# Fitting a minibinder to a Variovorax gamma-glutamylcyclotransferase

A leucine juts from a helix on our target, a gamma-glutamylcyclotransferase family protein from Variovorax. Around this greasy side chain lie small alanines and a scattering of charges, and facing it is a three-helix binder of 65 residues.

The target sequence: MPHLVFVFGTLKEGYPNFATNRGRRIPGDFVTRERYPLYLMGERFSPWLVFLPGEGERIVGQLFEVDDAALAAMDLLERVSEADGYRRVPIGVEDVGEASGPPRIVHAYVKPPEQFDGAQARLGPLTEYTMAHAGLYRSRSATP

The starting binder: MSELIDKYFEEVQELAENNPEVFKEAKRAIADQVEDFSDDPEEKAEQLLSRFLEKGEEILKRRRQ

The predicted pose of the binder on its target:
Amino acid sequence: MPHLVFVFGTLKEGYPNFATNRGRRIPGDFVTRERYPLYLMGERFSPWLVFLPGEGERIVGQLFEVDDAALAAMDLLERVSEADGYRRVPIGVEDVGEASGPPRIVHAYVKPPEQFDGAQARLGPLTEYTMAHAGLYRSRSATP
Amino acid sequence: MSELIDKYFEEVQELAENNPEVFKEAKRAIADQVEDFSDDPEEKAEQLLSRFLEKGEEILKRRRQ
């Protein structure tokens, strides 16, 4: 069975790590049912969705249908087995164009709140990670 | 480069379908190496997938011996 993954940051189509996301994009944009804090963190301006449901904003992103190879690549990219990595958790998302209905329960990569240090937050809270934000990410990764 | 990456994704998916325990072991075995890959997204994807397949092949050879 294929998996569904909500991506909100660098794995989005047209964004820095999309090369490892070989999913099939579900048409449209999606928004999280719950609110979450989204910040650009640290000197690399990494987009963190912090797993604090009810805080922050509803987050706009993209939904992908992925096979096992694509999901494994995402897990590895997000370093889910590492102490300081992301965690893959189920969340509810809705098509932005839909007024009602049950949310789709999909995978998302989040940071546990224990990893969040507000002193490292460079920008946010955000509703959406954009190409302007991605420009900050590439600029920091190019610095020696 | 993108044609190579597509081929690698197909091969990793075949590994997952045909040898799921080898697939899981290979994924675990390379998890701590990802930090060392290129900052270039396309090169990172290629390195990730090639290491995955290399490790999968090692495990398959070991199990067949």

Every structure and binding effect here is inferred by computation, and none is observed. Each mutant is compared with the baseline, the best design so far, which changes only where stated. Edited residues belong to the binder, and the residues they contact belong to the target.

## Asp9, Lys13 and Met42

The first mutant has aspartate in place of Phe9, lysine in place of Gln13 and methionine in place of Glu42. On helix 1, Phe9 covers target Thr20, Arg22, Ala69, Ala70 and Ala73, while Gln13 hydrogen-bonds to Asp68 and Ala69. Glu42, on helix 3, grazes Ala19.

Put simply, these edits are predicted to make the binder stick far less tightly. No reliable pose emerges. A charge against the alanines and disrupted hydrogen bonds are both plausible causes.

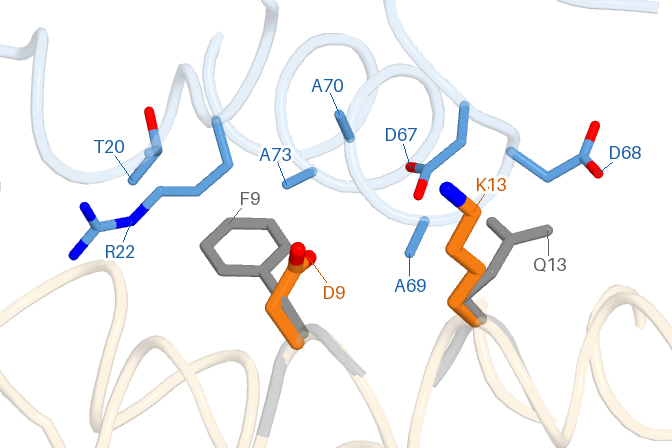
Aspartate in place of Phe9 and lysine in place of Gln13, overlaid on the baseline pose near target Arg22, Asp68 and Ala69, with old side chains gray, new ones orange and target residues blue. Throughout, dashed lines are the polar contacts of just the one model drawn; a bond that most other predictions lack is treated as absent in the text.

## Tyr9, Glu31 and Leu34

Now try tyrosine in place of Phe9, glutamate in place of Ala31 and leucine in place of Val34. On helix 2, Ala31 skims target Leu76, Ser81 and Glu82, and Val34 rests on Leu76, the jutting leucine.

Here is the computed call: binding is sharply down. Tyr9 lets go of Thr20, Glu31 meets Ser81, and Leu34 stays on Leu76. The binder gains contact with Leu77, but its Lys27 slips off Leu76. These shifts single out no culprit.

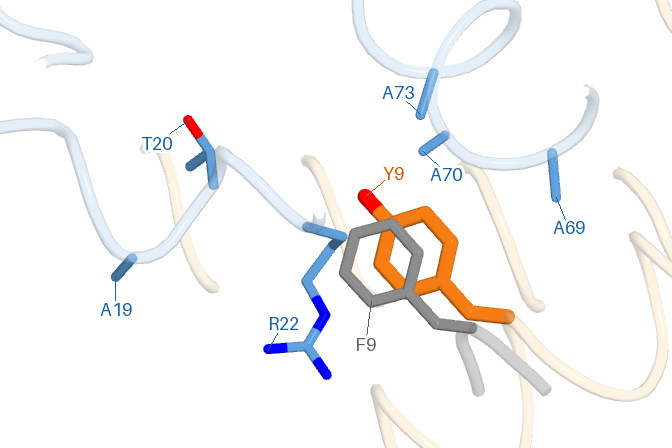
Tyrosine in place of Phe9, beside target Thr20, Arg22 and Ala69.

## Val27, Tyr31 and Met52

This mutant has valine in place of Lys27, tyrosine in place of Ala31 and methionine in place of Phe52. Lys27, on helix 2, lies across target Ala72 and Leu76 and forms a salt bridge with Asp75. Phe52 reaches Ala72 and Leu76 from helix 3.

The predicted binding call is a large loss, with no dependable placement. Valine cannot make the salt bridge, and tyrosine may crowd alanine's spot.

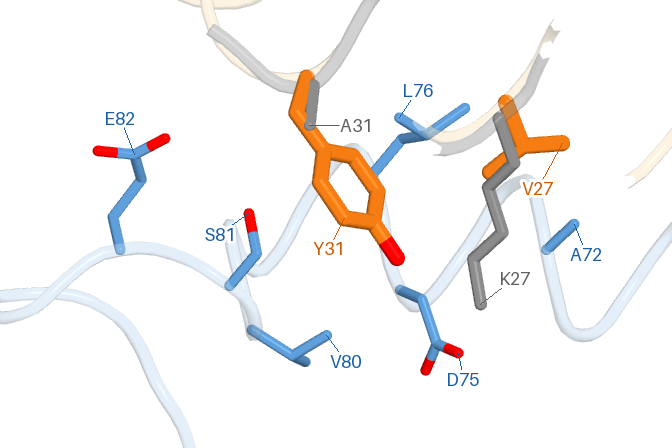
Valine in place of Lys27 and tyrosine in place of Ala31, near target Asp75, Leu76 and Ser81.

## Asn23, Gln35 and Tyr48

Next come asparagine in place of Phe23, glutamine in place of Glu35 and tyrosine in place of Leu48. From helix 2, Phe23 leans on target Asp68 and Ala72, and Glu35 pairs with Arg79. Leu48, on helix 3, sits against Ala73 and Leu76.

Once these edits are in, the binder is expected to bind much more loosely. Its position becomes uncertain, perhaps because two greasy contacts and a charge pair are disturbed together.

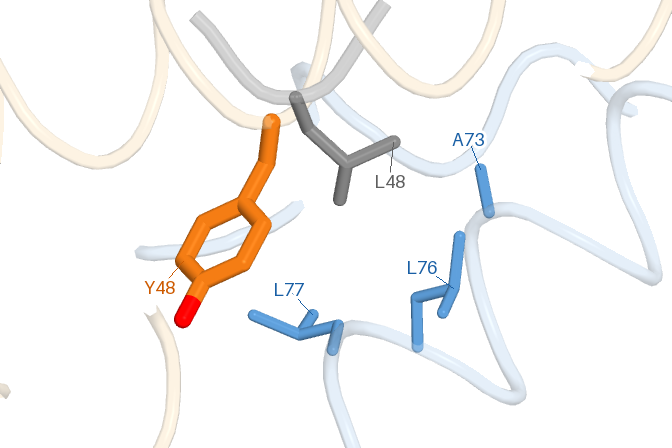
Tyrosine in place of Leu48, overlaid on the baseline pose by target Ala73, Leu76 and Leu77.

## Glu5, Gln6 and Ile12

Helix 1 takes glutamate in place of Ile5, glutamine in place of Asp6 and isoleucine in place of Val12. Ile5 brushes target Ala19 and Arg22, Asp6 forms a salt bridge with Arg22, and Val12 touches Ala69.

In short, the modelled grip is far weaker, and no trustworthy pose remains. Moving the negative charge over by one residue may spoil its alignment with Arg22, though added bulk at position 12 could also matter.

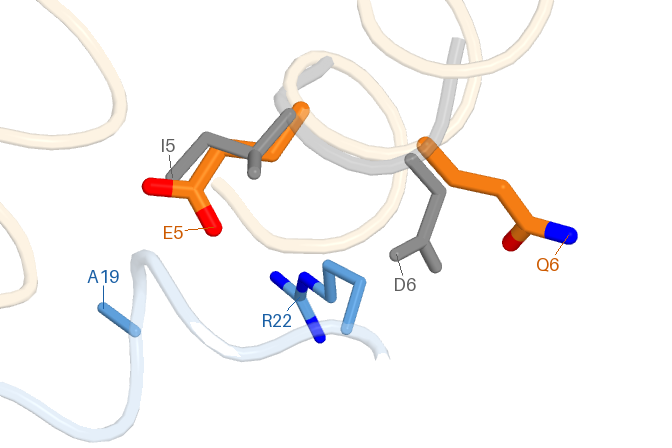
Glutamate in place of Ile5 and glutamine in place of Asp6, overlaid on the baseline pose near target Ala19 and Arg22.

## Trp30

Here the only edit is tryptophan in place of Ile30, a helix 2 residue nestled against target Leu76.

The computed call: binding is steeply down, with no settled pose. Tryptophan is hydrophobic too, but its broad, rigid rings probably fit badly where isoleucine sits.

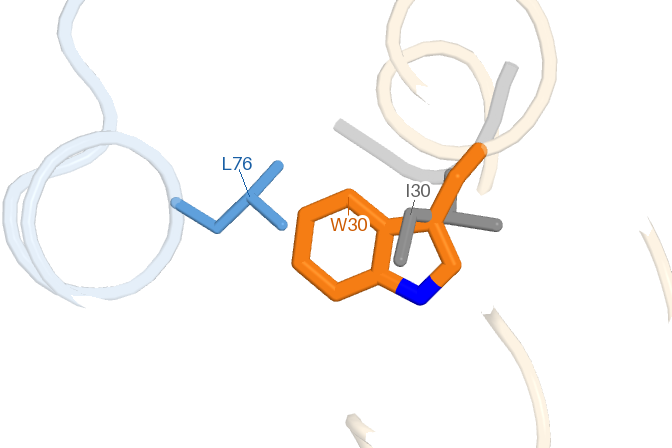
Tryptophan in place of Ile30, overlaid on the baseline pose at target Leu76.

## Arg9, Arg23 and Ser31

This mutant has arginine in place of Phe9, arginine in place of Phe23 and serine in place of the lightly engaged Ala31. Both phenylalanines cover target alanines.

The predicted call is a heavy loss, and the binder cannot be placed reliably. Charged groups probably make poor covers for these nonpolar patches, and Arg9 could also repel target Arg22.

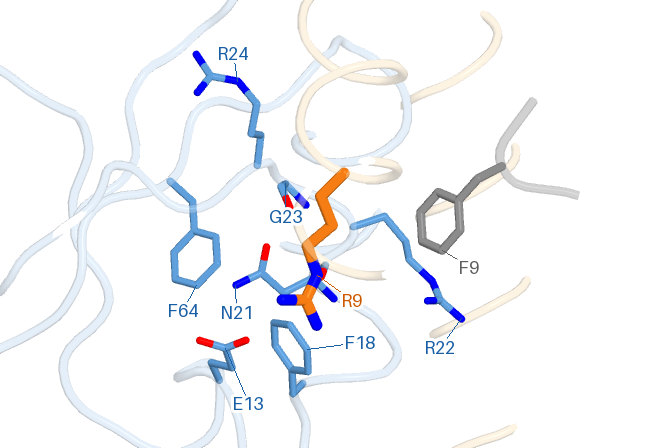
Arginine in place of Phe9, overlaid on the baseline pose, with target Phe18, Asn21, Arg22 and Arg24.

## Glu13

Consider glutamate in place of Gln13. The glutamine lies against target Asp67 and hydrogen-bonds to the Asp68 side chain and the backbone of Asp68 and Ala69.

With this edit, the binder is predicted to hold on far more loosely. The backbone bonds survive, but the bond to the Asp68 side chain goes. Glutamate has nearly glutamine's shape, yet it cannot donate a hydrogen bond, and its charge likely repels both aspartates.

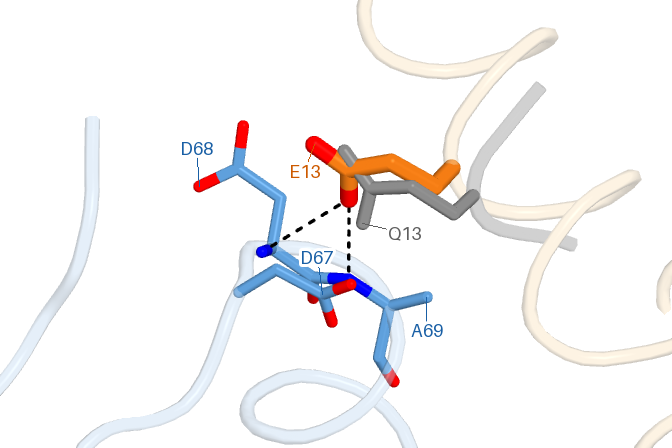
Glutamate in place of Gln13, beside target Asp67, Asp68 and Ala69.

## Ile45

On helix 3 we have isoleucine in place of Ala45, whose methyl group touches target Ala19 and Thr20.

Put simply, this edit is predicted to make the binder stick far more tightly. Ile45 keeps Thr20 and gives up Ala19. Elsewhere, binder Val34 reaches Leu77, and the loop residue Asp39 hydrogen-bonds to the backbone of Ser141. The larger side chain probably fills spare room and adjusts how the binder sits. This mutant becomes the baseline.

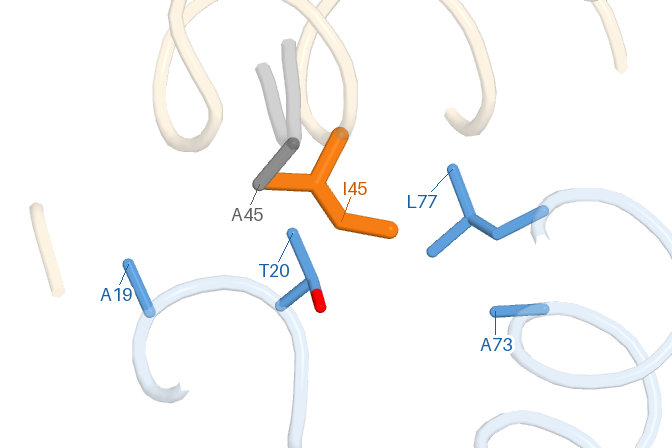
Isoleucine in place of Ala45, among target Ala19, Thr20, Ala73 and Leu77.

## Glu16, Gln23 and Glu39

Now come glutamate in place of Ala16, glutamine in place of Phe23 and glutamate in place of Asp39. Ala16, on helix 1, grazes target Asp68, Phe23 meets Asp68 and Ala72, and Asp39 holds Ser141.

Here is the modelled call: binding is far down, without a credible pose. An acid near Asp68, a missing ring and an overlong loop side chain are all suspects.

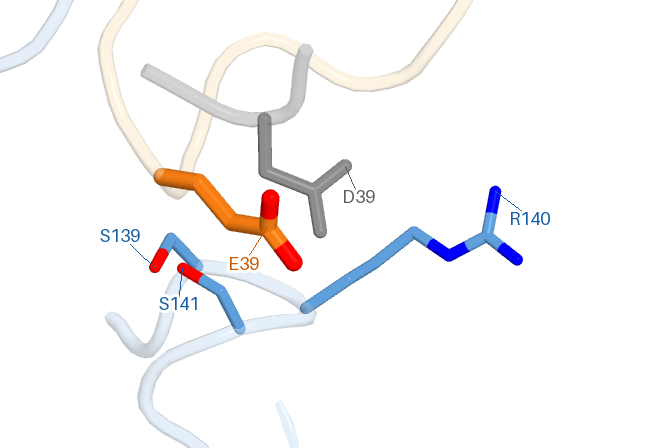
Glutamate in place of Asp39, overlaid on the baseline pose near target Ser139, Arg140 and Ser141.

## His23

This time histidine in place of Phe23 stands alone, at the contact with target Asp68 and Ala72.

The predicted binding call is a large loss. His23 makes only glancing contact, and binder Gln13 loses its bond to the Asp68 side chain. The site seems to need a large nonpolar surface, which would also fit the asparagine, arginine and glutamine mutants.

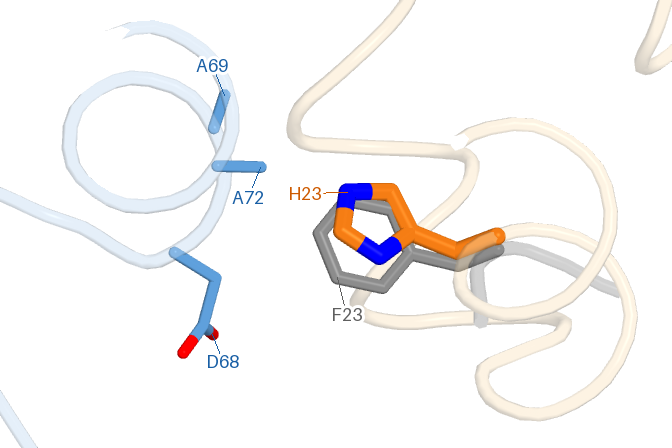
Histidine in place of Phe23, by target Asp68, Ala69 and Ala72.

## Asp35

Take aspartate in place of Glu35, which lies along target Arg79 in a salt bridge, close to the like-charged Asp84.

Once this edit is in, the binder is expected to bind about as before. Asp35 keeps the bridge, packs less against Arg79 and no longer sits close to Asp84. Charge seems to matter more than length here. The baseline keeps Glu35.

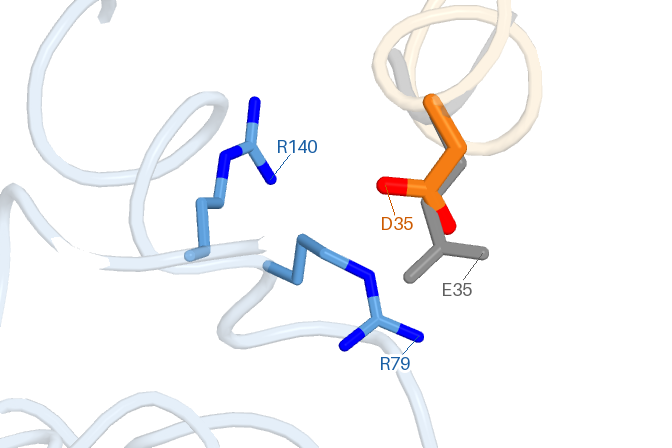
Aspartate in place of Glu35, with target Arg79 and Arg140.

## Asp30

Back at the contact with target Leu76, this mutant has aspartate in place of Ile30.

Simply put, the predicted hold is much weaker, and the pose is unresolved. Burying a charge against leucine is costly. Together with the tryptophan result, this suggests that both size and greasiness count here.

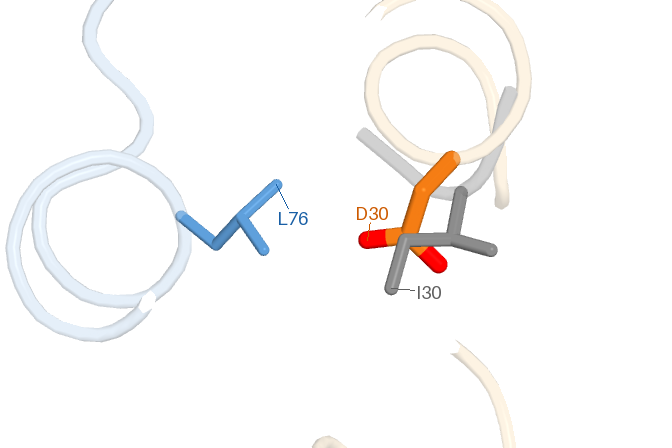
Aspartate in place of Ile30, overlaid on the baseline pose at target Leu76.

## Asn31, Arg32 and Phe34

Helix 2 takes asparagine in place of Ala31, arginine in place of Asp32 and phenylalanine in place of Val34. Ala31 and Asp32 skim the target near Glu82, while Val34 touches Leu76 and Leu77.

The computed call: binding is down. Asn31 meets Leu76 and hydrogen-bonds to Ser81, but Arg32 finds no lasting partner, Phe34 leaves the leucines for Glu82, and binder Glu35 loses Arg79. The new bond apparently cannot pay for what is lost.

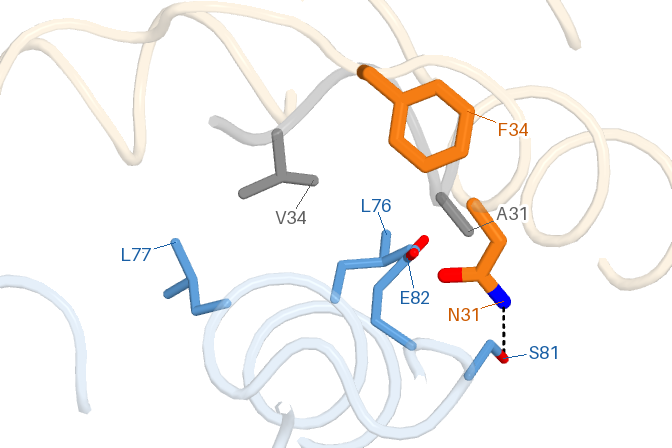
Asparagine in place of Ala31 and phenylalanine in place of Val34, near target Leu76, Leu77, Ser81 and Glu82.

## Ile31, Phe41 and Leu52

Here we have isoleucine in place of Ala31, phenylalanine in place of Pro41 and leucine in place of Phe52. Ala31 skims target Leu76, Phe52 rests on it, and Pro41, on helix 3, brushes Pro16, Asn17, Ala19 and Thr20.

The predicted call is a severe loss, with no convincing pose. Crowding at position 31 or 41 is possible, as is thinner cover over Leu76.

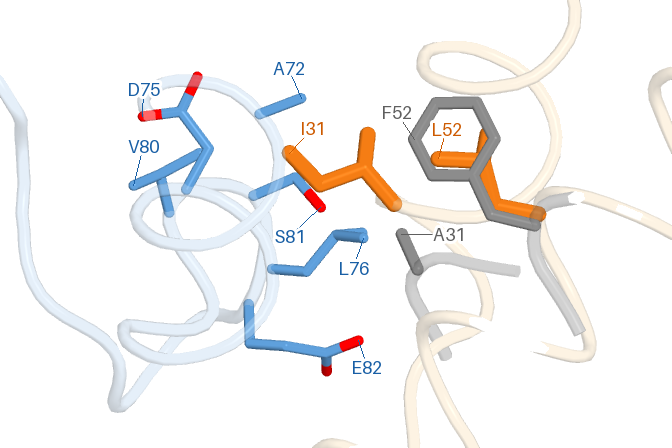
Isoleucine in place of Ala31 and leucine in place of Phe52, around target Ala72, Leu76 and Ser81.

## Met9, Arg44 and Gly64

This mutant has methionine in place of Phe9, arginine in place of Lys44 and glycine in place of Arg64. Phe9 now covers target Arg22, Ala69, Ala70 and Ala73. Lys44, on helix 3, touches Leu77, and Arg64, in the tail, has no regular partner.

With these edits, the binder is predicted to bind more tightly. Met9 keeps its partners except Ala73, Arg44 stays on Leu77 despite the like-charged Arg140 nearby, and Gly64 remains unengaged. Binder Asp39 gains Ser139, and Ile45 gains Arg22. Flexible methionine may let the helices settle, but no edit can be credited alone. All three enter the baseline.

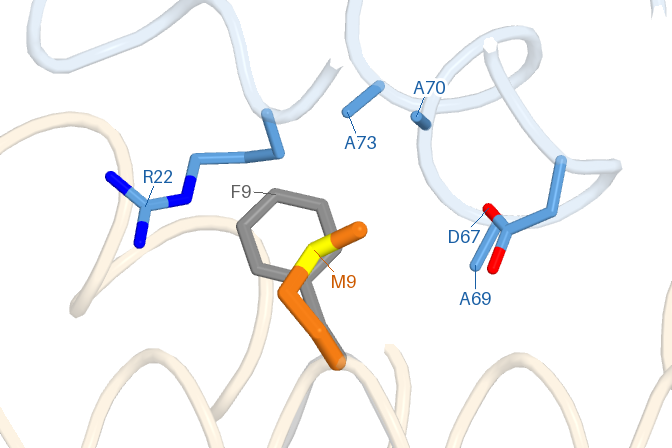
Methionine in place of Phe9, by target Arg22, Ala69 and Ala70.

## Trp12

Now try tryptophan in place of Val12, which touches target Ala69.

Put simply, this edit is predicted to make the binder stick far less tightly. Trp12 spreads across Ala69, Ala72, Ala73 and Leu76, but neighboring Gln13 loses Asp67 and its hydrogen bonds to Asp68. The extra bulk seems to pry that polar anchor loose.

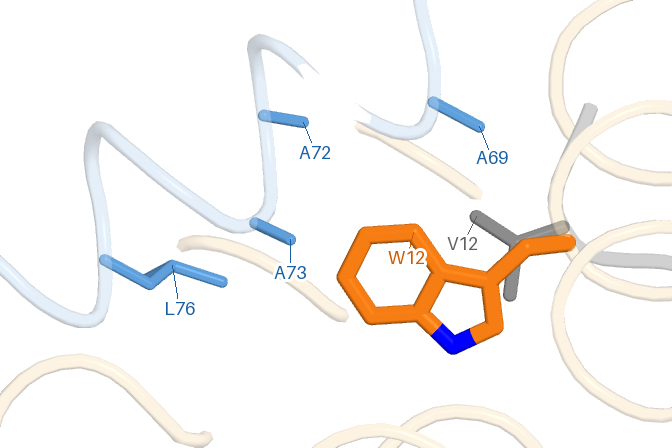
Tryptophan in place of Val12, against target Ala69, Ala72, Ala73 and Leu76.

## Asp31

This edit is aspartate in place of Ala31, which lightly touches target Leu76, Ser81 and Glu82.

Here is the computed call: binding is sharply down, with no reliable placement. Repulsion from Glu82 may contribute. Neutral replacements also appear only in losing mutants, so tight space is another possibility, though those all carry other edits.

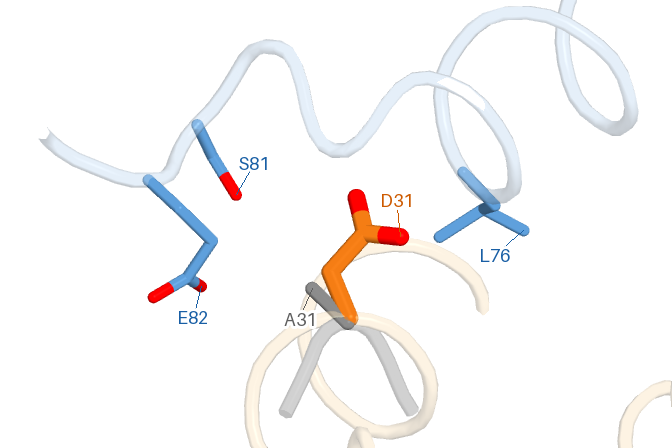
Aspartate in place of Ala31, overlaid on the baseline pose near target Leu76, Ser81 and Glu82.

## Tyr9, Tyr27 and Ser31

Here come tyrosine in place of Met9, tyrosine in place of Lys27 and serine in place of Ala31. Met9 covers target Arg22, Ala69 and Ala70, Lys27 pairs with Asp75, and Ala31 skims Ser81 and its neighbors.

The predicted binding call is a large loss. Tyr9 adds a hydrogen bond to Asp67, and Ser31 sits much as alanine does. Tyr27 keeps the packing but not the salt bridge, while binder Ile5 and Ile45 both leave Arg22. Those losses probably outweigh the new bond.

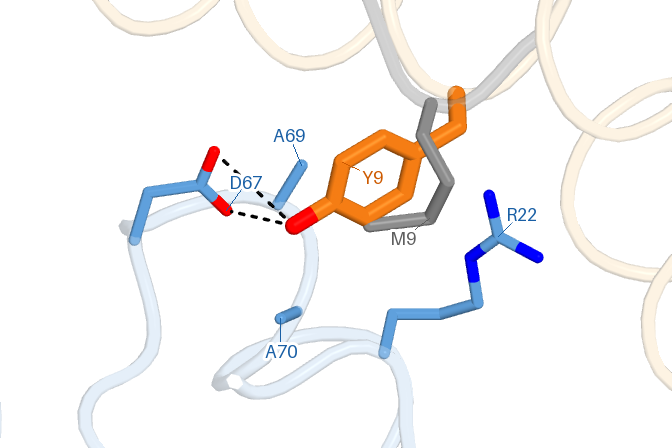
Tyrosine in place of Met9, near target Arg22, Asp67, Ala69 and Ala70.

## The overall design

The best design carries Met9, Arg44, Ile45 and Gly64. It is predicted to bind far better than the start, and its interface is modelled with confidence.

Its sequence: MSELIDKYMEEVQELAENNPEVFKEAKRAIADQVEDFSDDPEERIEQLLSRFLEKGEEILKRRGQ

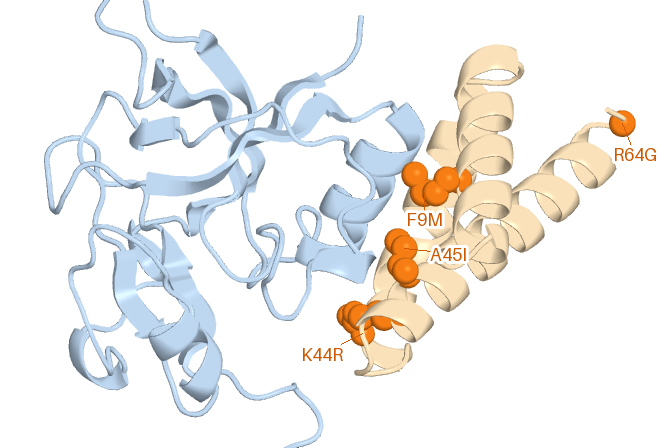
The whole complex, with the target pale blue, the binder pale orange and side chains that differ from the start as orange spheres.

## What this target wants

The predictions favor a fitted hydrophobic collar around target Leu76 and Leu77, built from binder Ile30, Val34, Leu48 and Phe52. Target Thr20 and Arg22 suit a branched nonpolar residue, Ile45, the only edit that brings a predicted gain on its own. The target's alanines are best covered by methionine or phenylalanine at binder position 9, a compact Val12 and a large nonpolar Phe23.

Around that core, the predictions favor matched polar partners: neutral Gln13 at target Asp68, Asp6 at Arg22, Lys27 at Asp75, either acid at position 35 for Arg79, and Asp39 at Ser141. Of these, only positions 13 and 35 are tested alone.

They argue against acids at binder positions 13, 30 and 31, polar replacements for Phe23, and tryptophan at 12 or 30. Position 31 looks safest as alanine. Extra contact seems to help only when the existing salt bridges and hydrogen bonds survive it.